# Reading an antibody interface on the tail fiber assembly protein from Hafnia

Target, the tail fiber assembly protein from Hafnia: MFDNAVIKNPRTNNKAIYIDLDIDCDGEIYPYTATPTDTEVSSVVLYHRALAGDFGEVVILDRDFAAENEAIKSERIGEADRQIALLNDAIELDMATEGEKEAFTTWRKYRVLLNRIDTNGHDIEWPTPPQ

Starting antibody, heavy chain (H:) and light chain (L:), each numbered straight along its sequence: VH: EVQLQESGPSLVKPSQTLSLTCSVTGDSVSKFPYSWIRKFPGNKLEYMGYIDMEGDTLYHPSLKSRISITRDTSKNQYYLQLNSVTTEDTATYYCARFGLAYWGQGTSVTVSS VL: DIVLTQSPATLSVTPGDSVSLSCRASQSVYTLLHWYQQKSHESPRLLIKYASELVSGIPSRFSGSGSGTDFTLSINSVETEDFGMYFCQQFLNFLFTFGGGTKLEIK

Every structure here is computed, and every change in binding is a prediction, not a measurement.

## 1. H:F98Y/L:F91A

Can you tell me whether H:F98Y/L:F91A improves or worsens predicted binding to the target? In the starting design, our first template, H:Phe98 sits in the third heavy-chain loop and packs on the target's Leu51. L:Phe91, in the third light-chain loop, packs on the target's His48 and Ala52.

It is predicted to improve it, and the double mutant becomes the template. H:Tyr98 still packs on Leu51, while L:Ala91 only grazes His48. Tyrosine keeps the aromatic ring and adds a polar hydroxyl, which may suit a partly exposed spot. The pair is tested together, so we can't say which edit helps, only that losing the ring at L:91 doesn't prevent the gain.

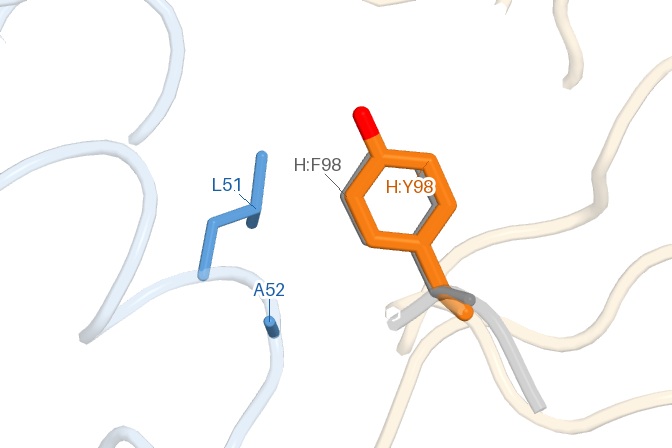
H:F98Y beside the target's Leu51 and Ala52, with the old side chain in gray, the new one in orange and the target's residues in blue. Each close-up shows one of several predicted models, with close polar atoms joined by dashes; a bond that most other predictions lack is treated as absent in the text.

## 2. H:G99R/L:L92F

Classify the predicted effect of H:G99R/L:L92F on interface affinity: enhancing, neutral, or detrimental? H:Gly99, next to the new tyrosine, lightly brushes the target's Ala52. L:Leu92 makes a hydrogen bond to the target's His48 through its backbone, not its side chain.

Detrimental, and by a large margin in the prediction, so the template stays as it was. The model no longer settles on one way for this mutant to dock, which leaves no new contacts to trust. One plausible reason is that arginine brings bulk and charge to a place where glycine had almost no side chain, close to a small nonpolar alanine. The edit at L:92 may share the blame.

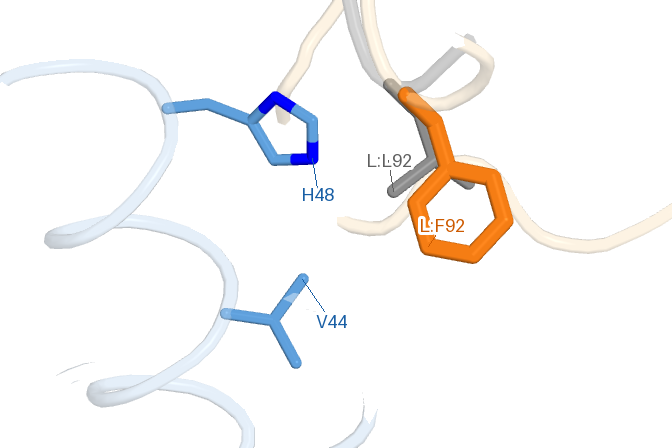
L:L92F beside the target's Val44 and His48.

## 3. H chain untouched: L:T31K/L:F94S

Real talk, is L:T31K/L:F94S bad news for predicted binding? L:Thr31, in the first light-chain loop, just reaches the target's Val45. L:Phe94, in the third, packs on the target's Tyr47, His48 and Leu51.

Yes, predicted binding suffers badly, and the template is kept. Neither L:Lys31 nor L:Ser94 holds a steady contact with the target, and across the interface H:Met53 lets go of the target's Val58. The likely reason is polarity: a charged lysine gains little beside a valine, and a small polar serine can't replace a greasy ring. The two edits aren't separated here.

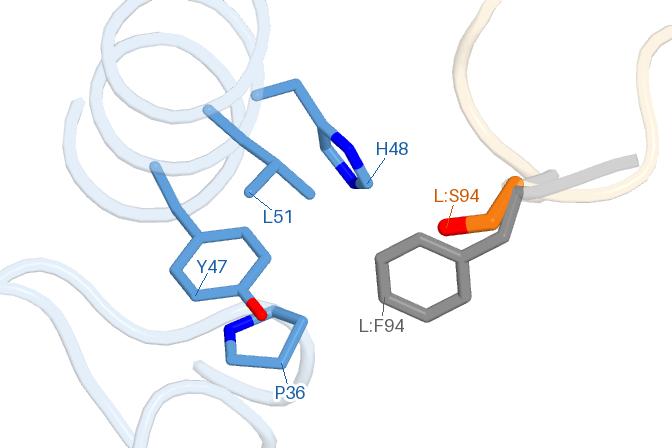
L:F94S beside the target's Pro36, Tyr47, His48 and Leu51.

## 4. H:K31E/L:Y30F

Can you tell me whether H:K31E/L:Y30F improves or worsens predicted binding? H:Lys31, in the first heavy-chain loop, packs on the target's Glu57. L:Tyr30, in the first light-chain loop, packs on the target's Val41 and Val44.

It is predicted to worsen it, by a lot, and the template stands. The mutant has no docking arrangement the model is sure of, so its contacts can't be read. Charge offers a reasonable guess: H:Glu31 would set a negative side chain near the target's own negative Glu57, where a positive one used to be. L:Y30F removes only a hydroxyl, but this mutant can't tell us whether that matters.

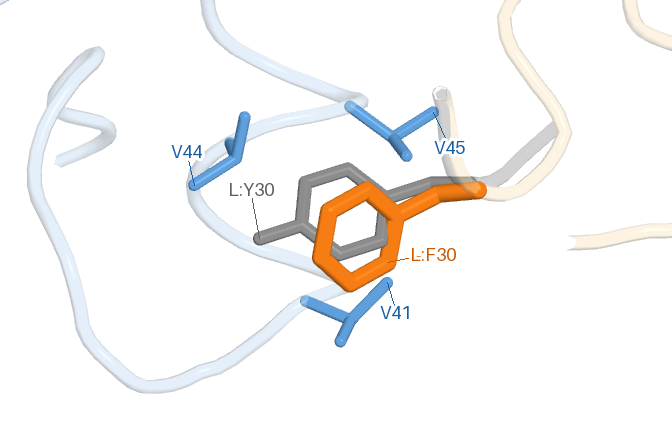
L:Y30F, laid onto the earlier design's pose, beside the target's Val41, Val44 and Val45.

## 5. H:Y98N/L:E53Q

Classify the predicted effect of H:Y98N/L:E53Q on affinity: enhancing, neutral, or detrimental? H:Tyr98 packs on the target's Leu51. L:Glu53, in the second light-chain loop, forms a salt bridge with the target's Arg49.

Detrimental, again strongly so in the prediction, and the template is unchanged. The modelled complex loses its definition, so we reason from what is removed. Asparagine is smaller and more polar than tyrosine, a poor match for a leucine. Glutamine is close to glutamate in size but has no charge to pair with arginine. Either loss could contribute.

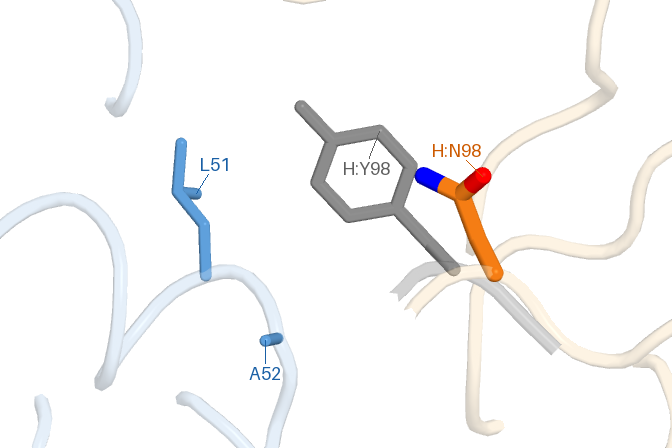
H:Y98N beside the target's Leu51 and Ala52.

## 6. L:Y50D

Real talk, is L:Y50D bad news for predicted binding? This edit stands alone, so whatever happens belongs to it. L:Tyr50, in the second light-chain loop, packs on the target's Arg49 and Asp54 and also hydrogen-bonds to Asp54.

Yes, predicted binding drops sharply, and the template stays. No trustworthy pose remains. The new aspartate gives up the aromatic surface and brings a negative charge toward the target's negative Asp54, so repulsion is a likely part of the story. Arg49 is nearby too, but its positive charge evidently doesn't rescue the prediction.

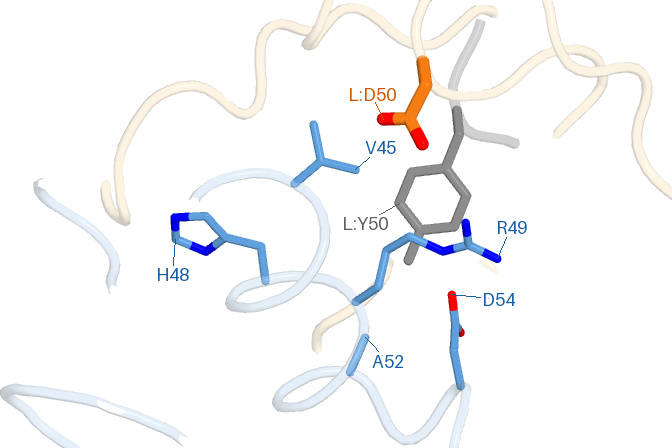
L:Y50D beside the target's Val45, His48, Arg49, Ala52 and Asp54.

## 7. H:M53F/L:F94L

Can you tell me whether H:M53F/L:F94L improves or worsens predicted binding? H:Met53, in the second heavy-chain loop, packs on the target's Val58 and Ile60. L:Phe94 packs on Tyr47, His48 and Leu51, as before.

It is predicted to improve it, and this mutant becomes the template. H:Phe53 keeps Val58 and Ile60 and now also packs on the target's Lys15 and Leu51. L:Leu94 does the opposite, retreating to a light touch on His48 and Leu51. The broad, nonpolar ring at H:53 is the likelier source of the gain, though the pairing leaves that unproven.

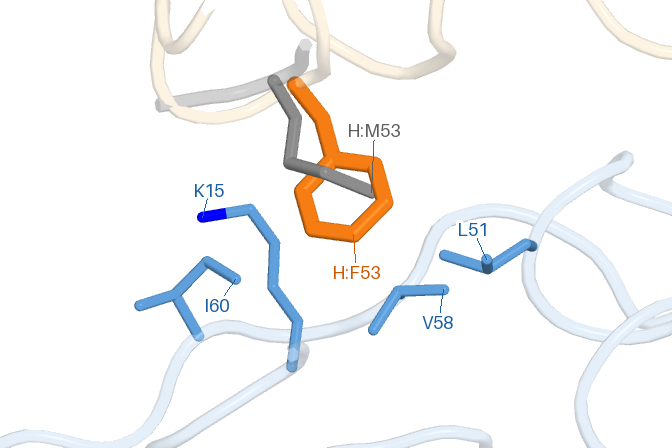
H:M53F beside the target's Lys15, Leu51, Val58 and Ile60.

## 8. H:D52W/L:Y50F

Classify the predicted effect of H:D52W/L:Y50F on affinity: enhancing, neutral, or detrimental? H:Asp52, in the second heavy-chain loop, packs on the target's Lys15 and forms a salt bridge with it. L:Tyr50 still packs on Arg49 and Asp54, with its hydrogen bond to Asp54.

Detrimental, with a large predicted loss, so the template holds. Yet there is no shortage of new contact. H:Trp52 packs on Lys15 and Leu51, L:Phe50 packs on Val45 and Arg49, L:Leu32 reaches Val44, and L:Lys49 forms a salt bridge with Asp54. What vanishes is the charge pairing at H:52 and the hydrogen bond at L:50. Perhaps added greasy contact doesn't pay for those polar losses.

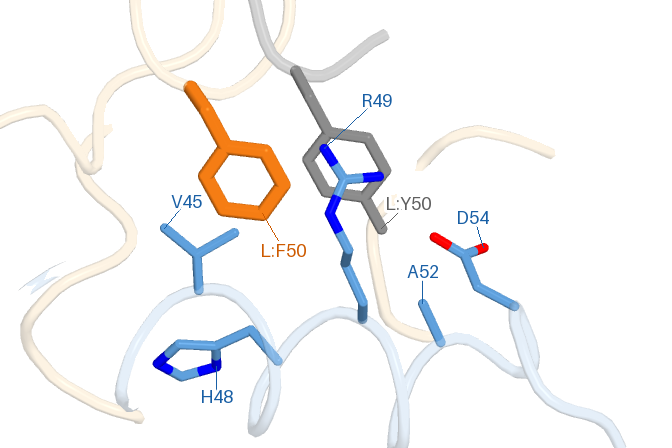
L:Y50F beside the target's Val45, His48, Arg49, Ala52 and Asp54.

## 9. H:G99Y/L:Y30F

Real talk, is H:G99Y/L:Y30F bad news for predicted binding? H:Gly99 barely meets the target's Ala52, and L:Tyr30 packs on Val41 and Val44.

Yes, predicted binding suffers, though less severely than in the previous mutant, and the template remains. Now look at the contacts: H:Tyr99 packs on Ala52, and L:Phe30 keeps both valines. On paper nothing is lost, so the contacts don't explain the result. We can only note that a side chain at H:99 and a missing hydroxyl at L:30 come together here.

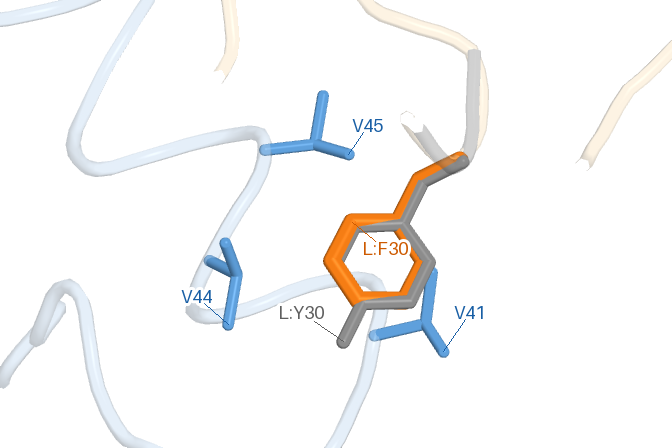
L:Y30F beside the target's Val41, Val44 and Val45.

## 10. H:E54V/H:D56G

Can you tell me whether H:E54V/H:D56G improves or worsens predicted binding? Both residues sit in the second heavy-chain loop. H:Glu54 packs on the target's Lys15 and Ile60, and H:Asp56 packs on Lys15. Each also forms a salt bridge with that lysine.

It is predicted to worsen it greatly, and the template is kept. H:Val54 still packs on Ile60 but leaves Lys15, and H:Gly56 has no steady contact. The probable reason is charge: the mutant strips away negative side chains that had been facing a positive one. How the loss divides between the two positions is unknown.

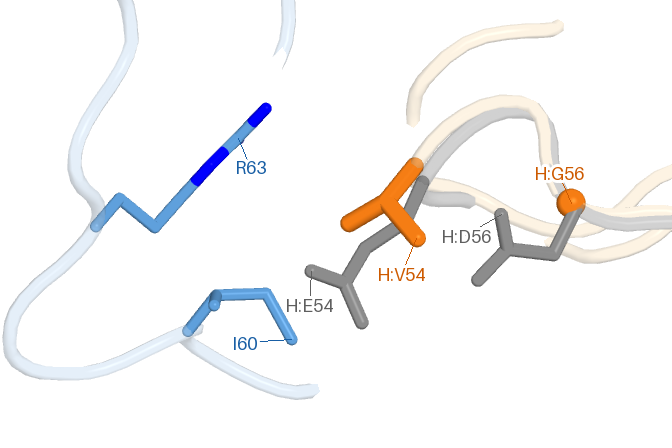
H:E54V/H:D56G beside the target's Ile60 and Arg63, with the old binder laid onto the new pose.

## 11. H:F32L/L:L94F

Classify the predicted effect of H:F32L/L:L94F on affinity: enhancing, neutral, or detrimental? H:Phe32, in the first heavy-chain loop, packs on the target's Gly53, Gly56 and Glu57. L:Leu94 only skims His48 and Leu51, and this edit restores the original phenylalanine.

Detrimental, and heavily so in the prediction; the template doesn't move. L:Phe94 recovers its packing on Tyr47, His48 and Leu51, and H:Lys31 gains a salt bridge with Glu57. H:Leu32, however, just brushes the two glycines. The flat ring may suit that glycine surface better than leucine does, but reverting L:94 could also carry a cost.

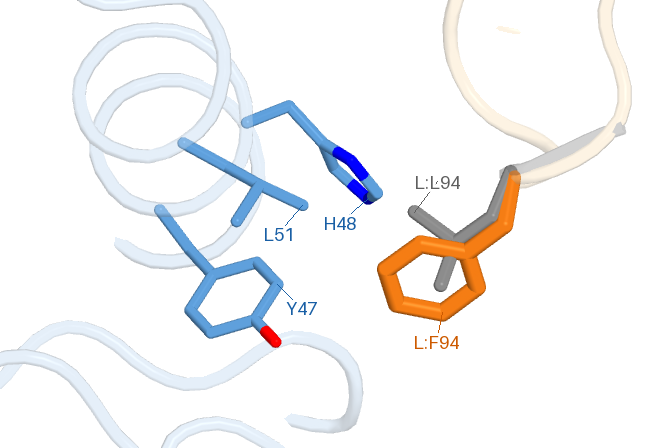
L:L94F beside the target's Tyr47, His48 and Leu51.

## 12. H:F32W/H:D52V

Real talk, is H:F32W/H:D52V bad news for predicted binding? H:Phe32 packs on Gly53, Gly56 and Glu57, while H:Asp52 packs on and salt-bridges Lys15.

Yes, predicted binding falls steeply, and the template survives. The model can't place this mutant with confidence. Valine has no charge to offer Lys15, which is a sensible suspect. Tryptophan is also larger than phenylalanine and may not fit the same spot, but the mutant doesn't separate the two.

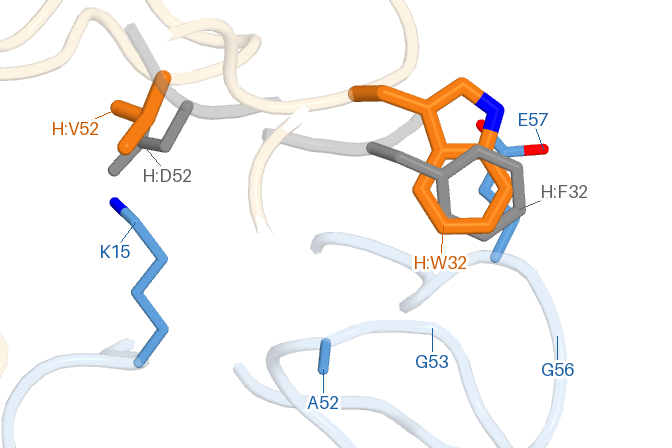
H:F32W/H:D52V beside the target's Lys15, Ala52, Gly53, Gly56 and Glu57.

## 13. H:Y98R/L:Y30F

Can you tell me whether H:Y98R/L:Y30F improves or worsens predicted binding? In the current template H:Tyr98 packs on Leu51 and Ala52, and L:Tyr30 on Val41 and Val44.

It is predicted to worsen it, plainly but not drastically, so the template stays. H:Arg98 finds no lasting contact, while L:Phe30 holds both valines. H:Lys31 gains a salt bridge with Glu57 and L:Leu92 packs on His48, evidently without making up the difference. A charged arginine is a poor partner for leucine and alanine, which may be the reason, with L:Y30F as a possible accomplice.

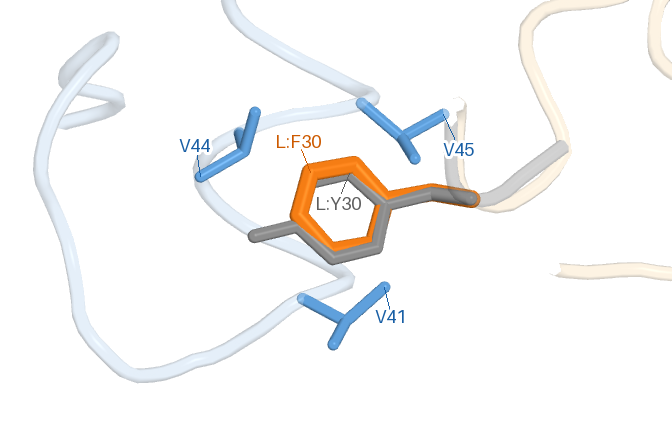
L:Y30F beside the target's Val41, Val44 and Val45.

## 14. H:P33I

Classify the predicted effect of H:P33I on affinity: enhancing, neutral, or detrimental? H:Pro33, in the first heavy-chain loop, barely meets the target's Leu51, and nothing else changes.

Enhancing, according to the prediction, and this mutant becomes the template. H:Ile33 packs on Leu51. The likely reason is simple: a larger, flexible nonpolar side chain meets a nonpolar partner. Because the edit is alone, the predicted gain is its own.

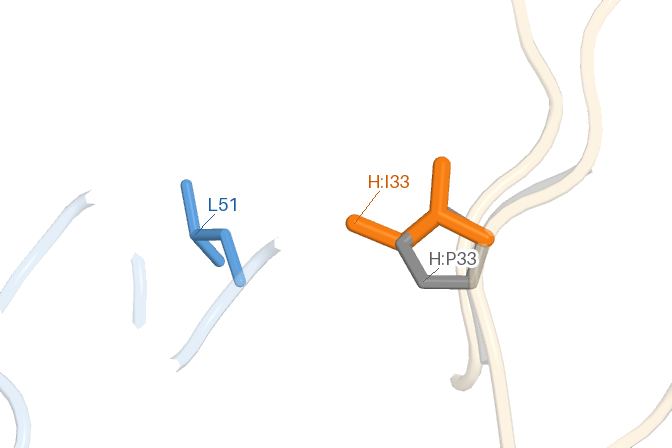
H:P33I beside the target's Leu51.

## What this target wants from a binder

The last template is the best design overall, predicted to bind far better than the start. It carries H:F98Y, L:F91A, H:M53F, L:F94L and H:P33I.

Final design: VH: EVQLQESGPSLVKPSQTLSLTCSVTGDSVSKFIYSWIRKFPGNKLEYMGYIDFEGDTLYHPSLKSRISITRDTSKNQYYLQLNSVTTEDTATYYCARYGLAYWGQGTSVTVSS VL: DIVLTQSPATLSVTPGDSVSLSCRASQSVYTLLHWYQQKSHESPRLLIKYASELVSGIPSRFSGSGSGTDFTLSINSVETEDFGMYFCQQALNLLFTFGGGTKLEIK

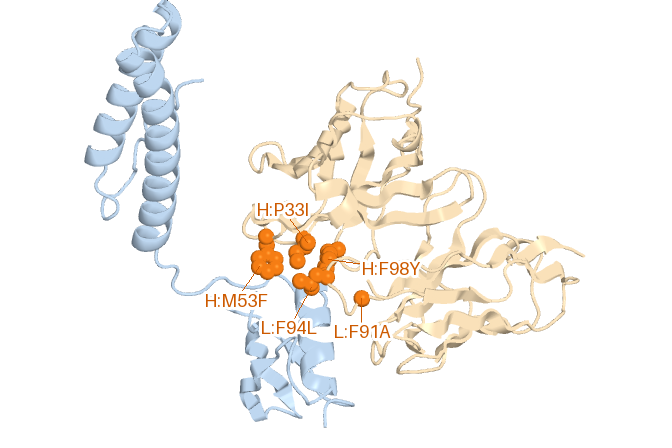
The whole final complex, with the target in pale blue, the binder in pale orange and the side chains that differ from the start as orange spheres.

So what do the predictions favor? First, negative charge around the target's Lys15. H:Asp52, H:Glu54 and H:Asp56 all supply it, and every mutant that removes some of it is predicted to do far worse, though always with another edit present.

Second, nonpolar side chains around Leu51. H:Ile33 has the clearest support, since it is tested alone. H:Phe53 reaches Leu51 along with Val58 and Ile60, and H:Tyr98 packs there too. Asparagine or arginine at H:98 appears only in losing mutants.

Third, an aromatic at H:32 against Gly53, Gly56 and Glu57. Phenylalanine is the safe choice, as leucine and tryptophan both appear in losing pairs. Beside it, a positive H:Lys31 suits Glu57 better than a negative residue is likely to.

On the light chain, keep L:Tyr50, which combines ring packing with a hydrogen bond to Asp54. Aspartate fails there on its own, and phenylalanine fails in company. Keep L:Glu53 for Arg49, and keep L:Tyr30: phenylalanine loses each time it is tried, always with a partner and without a visible loss of contact where the pose can be read. L:91 and L:94 look more forgiving, since smaller nonpolar residues there sit within improved mutants.

What should you avoid? Don't put a side chain at H:99 without good reason, don't set negative charge against Glu57 or Asp54, and don't trade a salt bridge for greasy contact and expect a gain.